A binder for this site on a methyltransferase type 11 domain-containing protein from unclassified Theionarchaea faces a mixed chemical problem. Acidic side chains lie among aromatic and aliphatic ones, so covering the greasy patches risks burying charges without partners.

Target sequence: MTRPAVCNFLAYLEGIDITHLEKNVLECGVGGRYPPLALFYERGHKTYGIDIADDRIVLANAFSREHDMNLNIIRGDMRDIPFDNESFSFVYECDSMCHLTKKDTNVTIKEMTRVLKKGGYLSVGFFLLDNWPLDGEERNAGEFWIHYGGRDVVHSYFTDDEPEQYFADLEIVWKEKRTILYRDAIAQISQKDWIEWYDDTWTRYSREEWINLYNERLLRYRQSSLQYIAQKPI

Starting nanobody: QVQLQESGGGLVQAGGSLRLSCAASGSDLYYAIMGWYRQAPGKQREFVAISKEAIDFVAGSVKGRFTISRDNAKNTVYLQMNSLEPEDTAVYYCNVDHEGVSYWGQGTQVTVSA

A model of the two together, with the target as the first chain:
Amino acid sequence: MTRPAVCNFLAYLEGIDITHLEKNVLECGVGGRYPPLALFYERGHKTYGIDIADDRIVLANAFSREHDMNLNIIRGDMRDIPFDNESFSFVYECDSMCHLTKKDTNVTIKEMTRVLKKGGYLSVGFFLLDNWPLDGEERNAGEFWIHYGGRDVVHSYFTDDEPEQYFADLEIVWKEKRTILYRDAIAQISQKDWIEWYDDTWTRYSREEWINLYNERLLRYRQSSLQYIAQKPI
Amino acid sequence: QVQLQESGGGLVQAGGSLRLSCAASGSDLYYAIMGWYRQAPGKQREFVAISKEAIDFVAGSVKGRFTISRDNAKNTVYLQMNSLEPEDTAVYYCNVDHEGVSYWGQGTQVTVSA
């Protein structure tokens, strides 16, 4: 199992001299059926993972047992990481901060930096405002709220340069923007179906604006994200 | 790689119900677009339903009769098909679009008899 961001992080690390760093790694938001942390384990790292969701931890531990891997997954909140300062050479998250407010994203990156060793490397990702459509109600700039499961859940989207404020105590060594067009998903949607979708969605567009967007759907329906890799100064 | 296993198709009388399942393996698909398309003999493949995160979209021709849902813990997307009509007869395909790669199931036949 692979994810592009985790593969990018591993490839970056394999391309530089890290022989002076202990091979240990923390994944924040590790829960789920196919933990990417296993890729680090296979490369000889001592692995650690945290997630706040018990059901997702159960799935990750089932994977660990099935594959005979000691991934060391525990319950933890990435906004208050239950490890000591400077414990890990490598700290990352993949698609786990997007349901945090921007304030809590800052808290999380400060915590990830705290547990990162001097000279160590961090990898984090962000979804961008040029995602389309941006679903939900925007209550603060770039923070969109959707109600489901009996509660409101935030989806945080950033401008292309906005996340750089989070790296003041770090040196950015890699930045990548990735845009995925979902053409197969929408190519066969008729204009009638498109118009009917407006009646059932949370959208920031008026009905007339929505109807007019149909002609641009193949170029607009997309997911955009950033990945940063950063180093903590010695 | 993502692998897809479809199930739940078959023969049913008009007015009946079926539930299609598409189980995915090889990756967590929480942020993937997952959906259903169908192809009747001699026709182009057409959109039936998609699910993206918390947002579901269902084609107008089946709206009110078909419901898409997903179970992220099982990496599975479902299509509940009620009030089936002979015009719904087709091969139904599961689609997953994950990280810029589109995966298709082999299809499951749904046949609705008058």
């Amino acid at each position: 199992m692979t994810r592009p961001a985790v593969c990018n992080f591993l490839a970056y690390l394999e391309g530089i001299d890290i022989t002076h760093l202990e091979k240990n790694v923390l994944e924040c938001g590790v829960g789920g059926r196919y933990p990417p942390l296993a890729l680090f384990y296979e490369r000889g790292h001592k692995t650690y993972g945290i997630d706040i969701a018990d059901d997702r931890i159960v799935l990750a531990n089932a994977f660990s047992r099935e594959h005979d891997m000691n991934l060391n997954i525990i319950r933890g909140d990435m906004r208050d990481i239950p490890f000591d300062n400077e414990s890990f050479s490598f700290v990352y998250e993949c698609d786990s901060m997007c349901h945090l407010t921007k304030k809590d994203t800052n808290v999380t990156i400060k915590e990830m930096t705290r547990v990162l060793k001097k000279g160590g490397y961090l990898s984090v990702g962000f979804f961008l405002l040029d995602n389309w459509p941006l679903d939900g109600e925007e209550r603060n700039a770039g923070e969109f709220w959707i109600h489901y499961g009996g509660r409101d859940v935030v989806h945080s989207y950033f401008t292309d340069d906005e996340p750089e404020q989070y790296f003041a105590d770090l040196e950015i060594v890699w930045k990548e923007k990735r845009t995925i067009l979902y053409r197969d998903a929408i190519a066969q949607i008729s204009q009638k179906d498109w118009i009917e979708w407006y009646d059932d969605t949370w959208t920031r567009y008026s009905r007339e604006e929505w109807i007019n967007l149909y002609n641009e759907r193949l170029l607009r329906y997309r997911q955009s994200s950033l990945q940063y890799i950063a180093q903590k100064p010695i | 790689q993502v692998q897809l296993q479809e199930s739940g198709g078959g023969l049913v009388q008009a007015g009946g119900s079926l539930r299609l399942s598409c189980a995915a393996s090889g990756s967590d698909l929480y942020y993937a677009i997952m959906g259903w398309y169908r192809q009747a003999p001699g026709k182009q493949r057409e959109f039936v339903a998609i699910s993206k995160e918390a947002i579901d979209f269902v084609a107008g021709s089946v709206k009110g009769r078909f419901t898409i849902s997903r179970d992220n813990a099982k990496n599975t997307v479902y299509l509940q098909m009620n009030s089936l009509e002979p015009e719904d007869t087709a091969v139904y395909y599961c689609n997953v679009d994950h990280e810029g790669v589109s995966y298709w199931g082999q299809g499951t036949q749904v046949t609705v008899s008058a």

Residues are numbered sequentially along each chain, not by an antibody scheme. Structures and effects on binding alike come from computation, with no experiment behind them. Each variant carries swaps in the nanobody and is compared with the parent, the best design up to that point.

With Y31G/I55S, computed binding goes down. In the parent, Tyr31 of CDR1 hydrogen-bonds to the backbone of target Asp95 and lies against Asp95 and Cys98, while Ile55 of CDR2 touches target Asp135 and Trp197. The variant cannot be placed reliably, and neither truncation can be blamed alone.

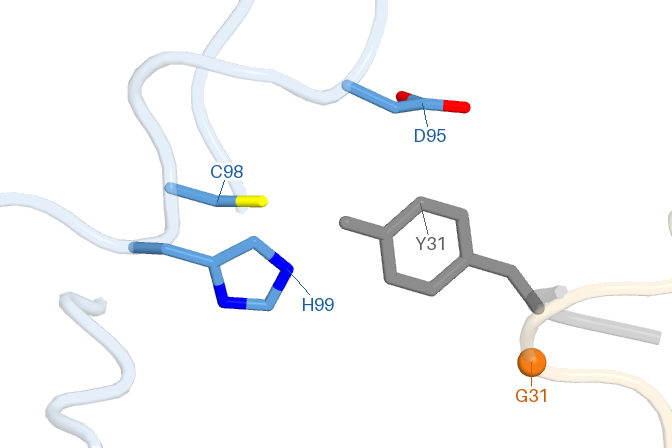
Y31G beside target Asp95, Cys98 and His99, with the old side chain gray, the new one orange and target residues blue. Here and below, any dashes link polar atoms that lie close in one sampled model; the discussion ignores those that don't recur across predictions.

D56I/D97E leaves predicted affinity about level. Binder Ile56 adds a backbone hydrogen bond to target Trp197. In CDR3, Glu97 keeps the contact with target Tyr182 and reaches the backbone of Arg183, Asp184 and Ala185. The extra bonds bring no net benefit, and the parent stays.

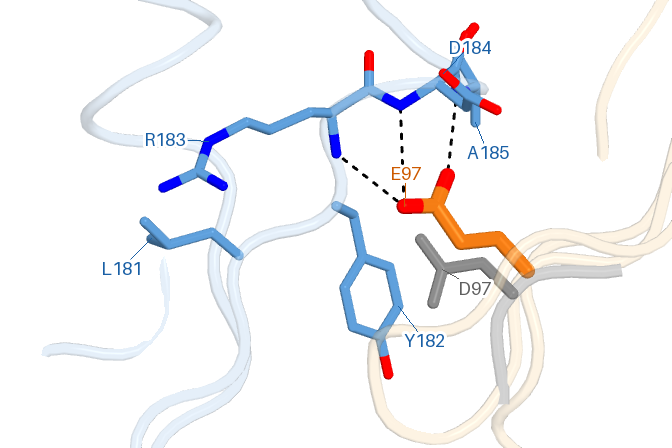
D97E with target residues Leu181 through Ala185.

A54F increases predicted affinity. Binder Ala54 in CDR2 reaches only target Tyr148, whereas phenylalanine also meets His99, Val153 and His155, and neighboring binder Glu53 gains a hydrogen bond to His99. The ring probably fills space that a methyl group leaves empty. This variant becomes the parent.

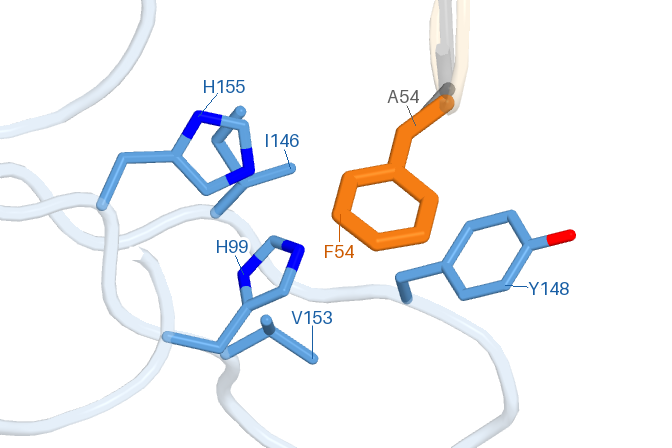
A54F among target His99, Ile146, Tyr148, Val153 and His155.

Computed binding goes down for I55N/F57Y. Binder Asn55 trades packing against target Asp135 for a hydrogen bond, and Tyr57 bonds to the backbone of target Asp193 while staying on Trp197. Farther away, binder Glu99 loses its salt bridge to target Arg178. The new polar bonds may not repay the cost of shedding water, and both swaps are dropped.

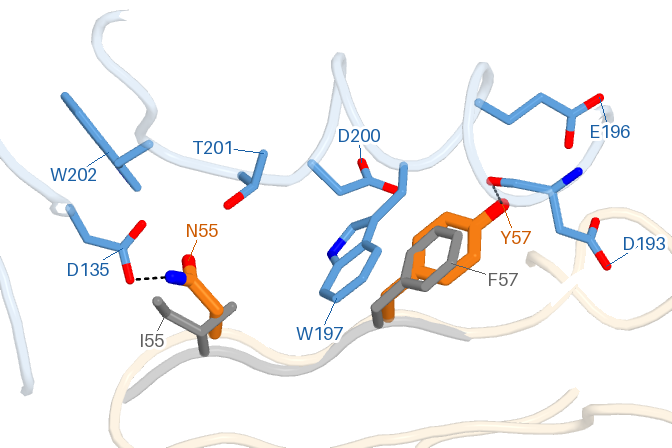
F57Y and I55N with target residues including Asp135, Asp193 and Trp197.

With D97N, computed binding goes up. The binder's new amide still rests on target Tyr182 and adds Ala185, while binder Asp28 picks up target Gly32 and Arg33. Removing a negative charge near target Asp184 plausibly helps, since the shape hardly changes. Asn97 is carried forward.

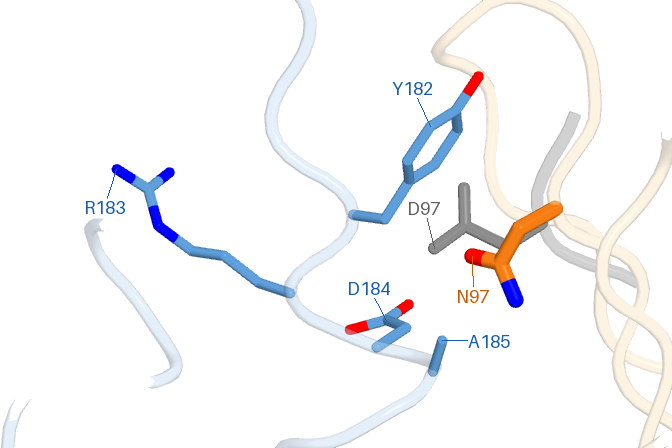
D97N beside target Tyr182, Arg183, Asp184 and Ala185.

I50T decreases predicted affinity sharply. Binder Ile50 in CDR2 leans on target Trp197, but the smaller, more polar threonine makes no lasting contact. Binder Asp28 also leaves target Gly32 and Arg33 for Arg3. Losing nonpolar contact with the indole ring is a likely cause, and isoleucine stays.

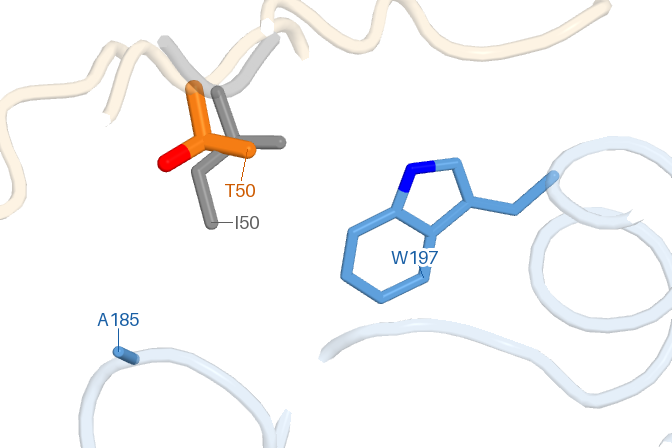
I50T near target Ala185 and Trp197.

F54M/E99Y makes little difference to computed binding. Binder Met54 keeps target Ile146, Tyr148 and Val153 but loses His155. Binder Tyr99 gives up the salt bridge to target Arg178, spreads over Thr2, Arg3 and Pro4, and replaces a like-charge clash with Asp95 by a hydrogen bond. Gains and losses may cancel, and neither swap is kept.

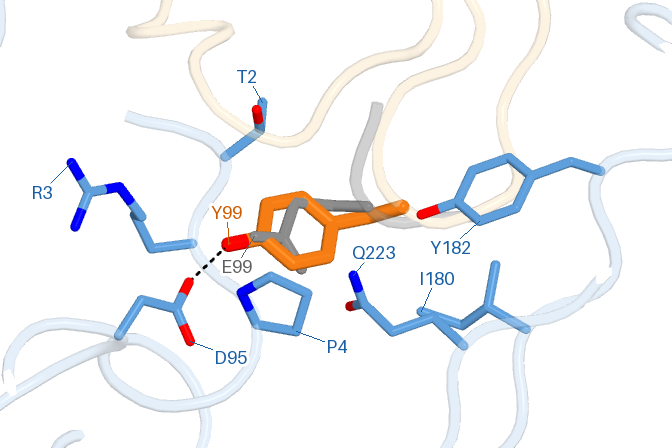
E99Y with target residues including Thr2, Arg3, Pro4 and Asp95.

After F54N, predicted affinity decreases steeply. Where binder Phe54 covers target Ile146, Tyr148, Val153 and His155, asparagine only grazes Asp135 and Ile146. The whole nanobody shifts, and CDR1 loses its hydrogen bonds to target Arg33 and Tyr34. This suggests that nonpolar bulk here anchors the pose, and the parent retains it.

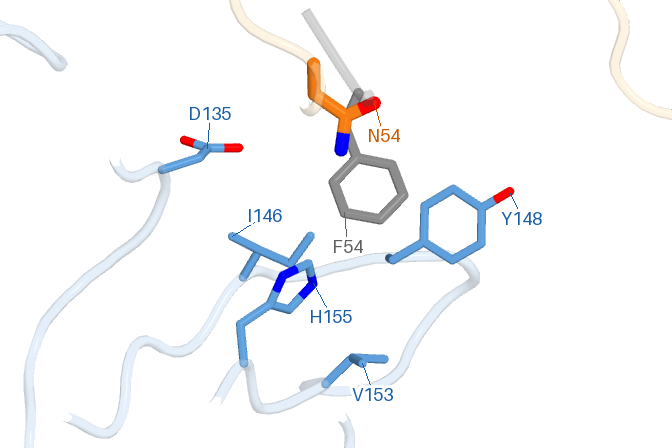
F54N with target Asp135, Ile146, Tyr148, Val153 and His155.

I55R/Y103L sends computed binding up. In this parent, binder Ile55 touches target Thr201, while arginine lies along Asp135 and forms a salt bridge with it. Binder position 103 in CDR3 has no persistent target contact as either residue. The charge pair is the likelier explanation, though the swaps arrive together, and both enter the parent.

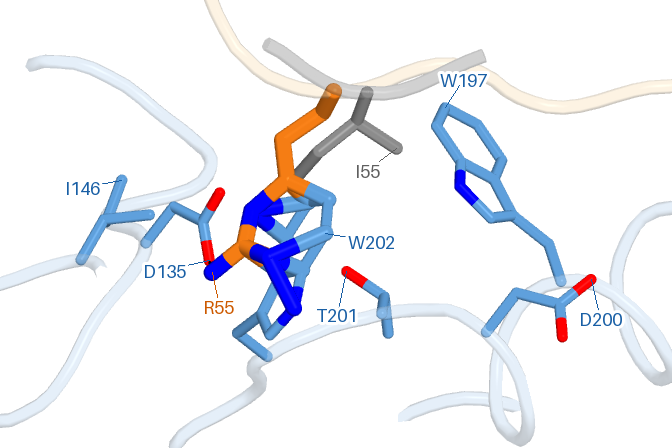
I55R with target residues including Asp135, Trp197 and Thr201.

Predicted affinity decreases with I50V. Binder Ile50 here contacts target Ala185, whereas valine touches Trp197 instead, and framework Arg45 loses target Gln188. Valine is still nonpolar, so being one carbon shorter may leave the space underfilled. The swap is discarded.

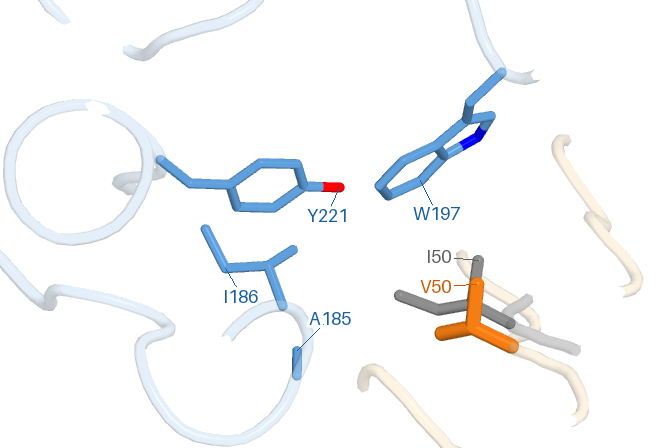
I50V among target Ala185, Ile186, Trp197 and Tyr221.

For G26E/F54S, computed binding goes down. Binder Glu26 in CDR1 touches target Met1 but lacks glycine's backbone hydrogen bond to Tyr34. Binder Ser54 keeps only target Tyr148, losing His99, Ile146 and Val153. The result fits a need for bulk at 54, although either swap could contribute, and the parent stands.

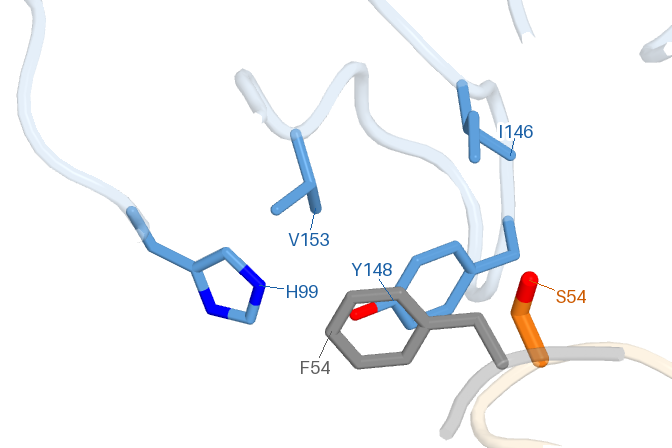
F54S with target His99, Ile146, Tyr148 and Val153.

Y31H leaves predicted affinity essentially unchanged. Binder His31 still sits against target Asp95 but loses tyrosine's hydrogen bond to that residue's backbone and its contact with Cys98. A smaller ring apparently suffices, but with nothing gained, Tyr31 remains.

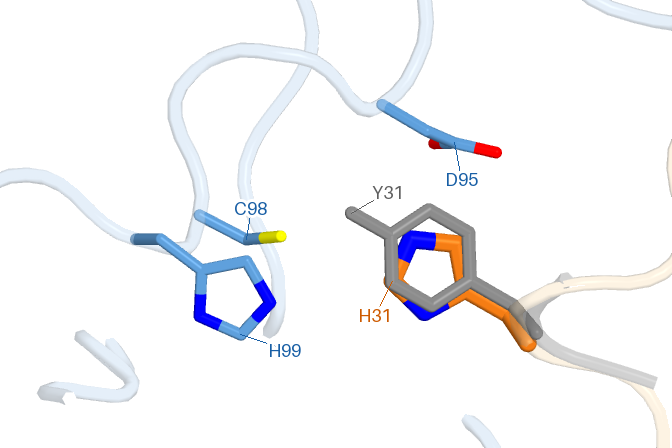
Y31H beside target Asp95, Cys98 and His99.

D56Y makes computed binding go up. Binder Asp56 in CDR2 has no regular partner, and tyrosine only brushes target Asp200 and Thr201. Binder Ile50 gains target Trp197 and Phe57 gains Asp200, while framework Lys63 loses its salt bridge to Asp200. Direct contacts explain little, so the benefit may lie in better seating of neighbors or less negative charge, though Ile56 earlier brings no net gain alongside Glu97. Tyr56 joins the parent.

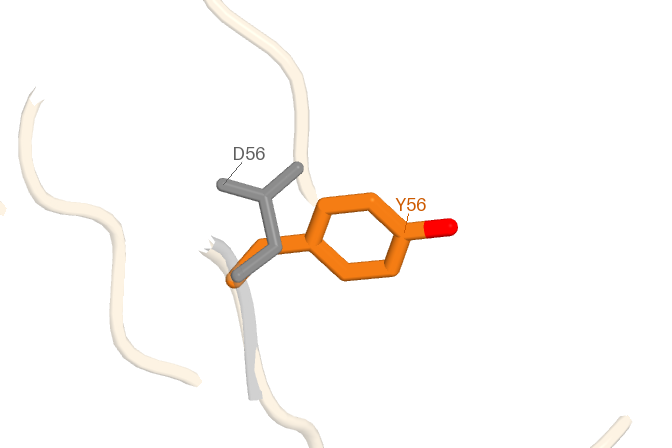
D56Y, with no target residue close enough to be drawn.

R55S decreases predicted affinity. Binder Ser55 can hydrogen-bond to target Asp135, but arginine's salt bridge and its packing against Asp135 and Thr201 are gone. Binder Lys63 regains target Asp200 without making up the loss. This single swap supports a long, positive side chain here, and Arg55 stays.

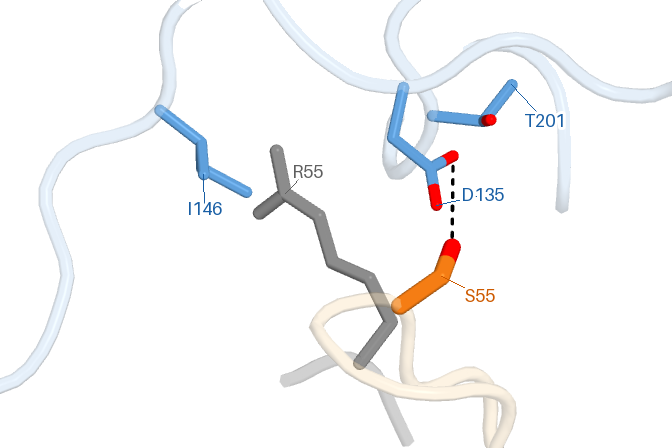
R55S near target Asp135, Ile146 and Thr201.

With S27M, computed binding goes down. Binder Ser27 in CDR1 skims target Met1, Thr2 and Tyr34, and methionine skims only Tyr34. Elsewhere, new contacts form with target Arg33 and Arg56, while binder Glu53 loses its hydrogen bond to target His99. These scattered changes offer no clear cause, and the swap is not kept.

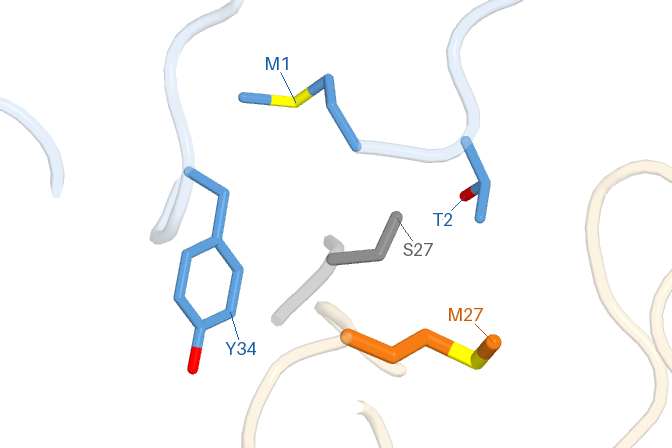
S27M beside target Met1, Thr2 and Tyr34.

The best design overall is A54F/I55R/D56Y/D97N/Y103L, whose predicted affinity increases greatly over the start and whose interface is modelled with confidence.

Final nanobody: QVQLQESGGGLVQAGGSLRLSCAASGSDLYYAIMGWYRQAPGKQREFVAISKEFRYFVAGSVKGRFTISRDNAKNTVYLQMNSLEPEDTAVYYCNVNHEGVSLWGQGTQVTVSA

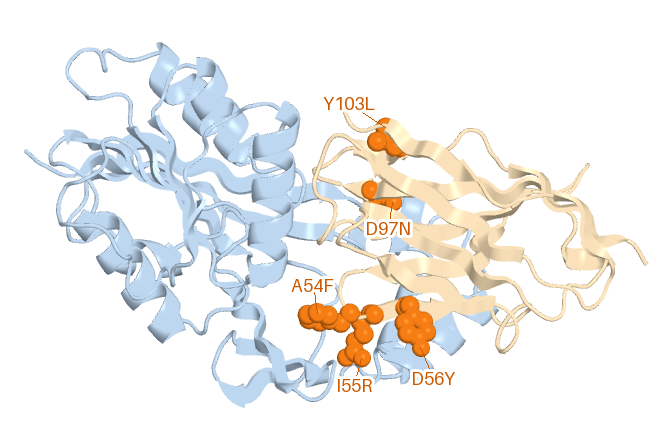
The final complex, with the target pale blue, the binder pale orange and side chains that differ from the start as orange spheres.

The predictions favor a binder that holds this target chiefly through CDR2. Position 54 wants a large nonpolar side chain against target Ile146, Tyr148, Val153 and His155, with phenylalanine best supported. Position 50 wants isoleucine between target Ala185 and Trp197, and position 55 wants arginine to pair with target Asp135. Tyrosine at 56 and asparagine at 97 are each preferred to aspartate, while binder position 31 accepts tyrosine or histidine against target Asp95.

The models argue against shrinking binder positions 50, 54 or 55, especially to small polar residues, and against methionine at 27. Extra hydrogen bonds alone do not reliably increase predicted affinity, which seems to depend more on filling the nonpolar patches and matching the target's negative charge.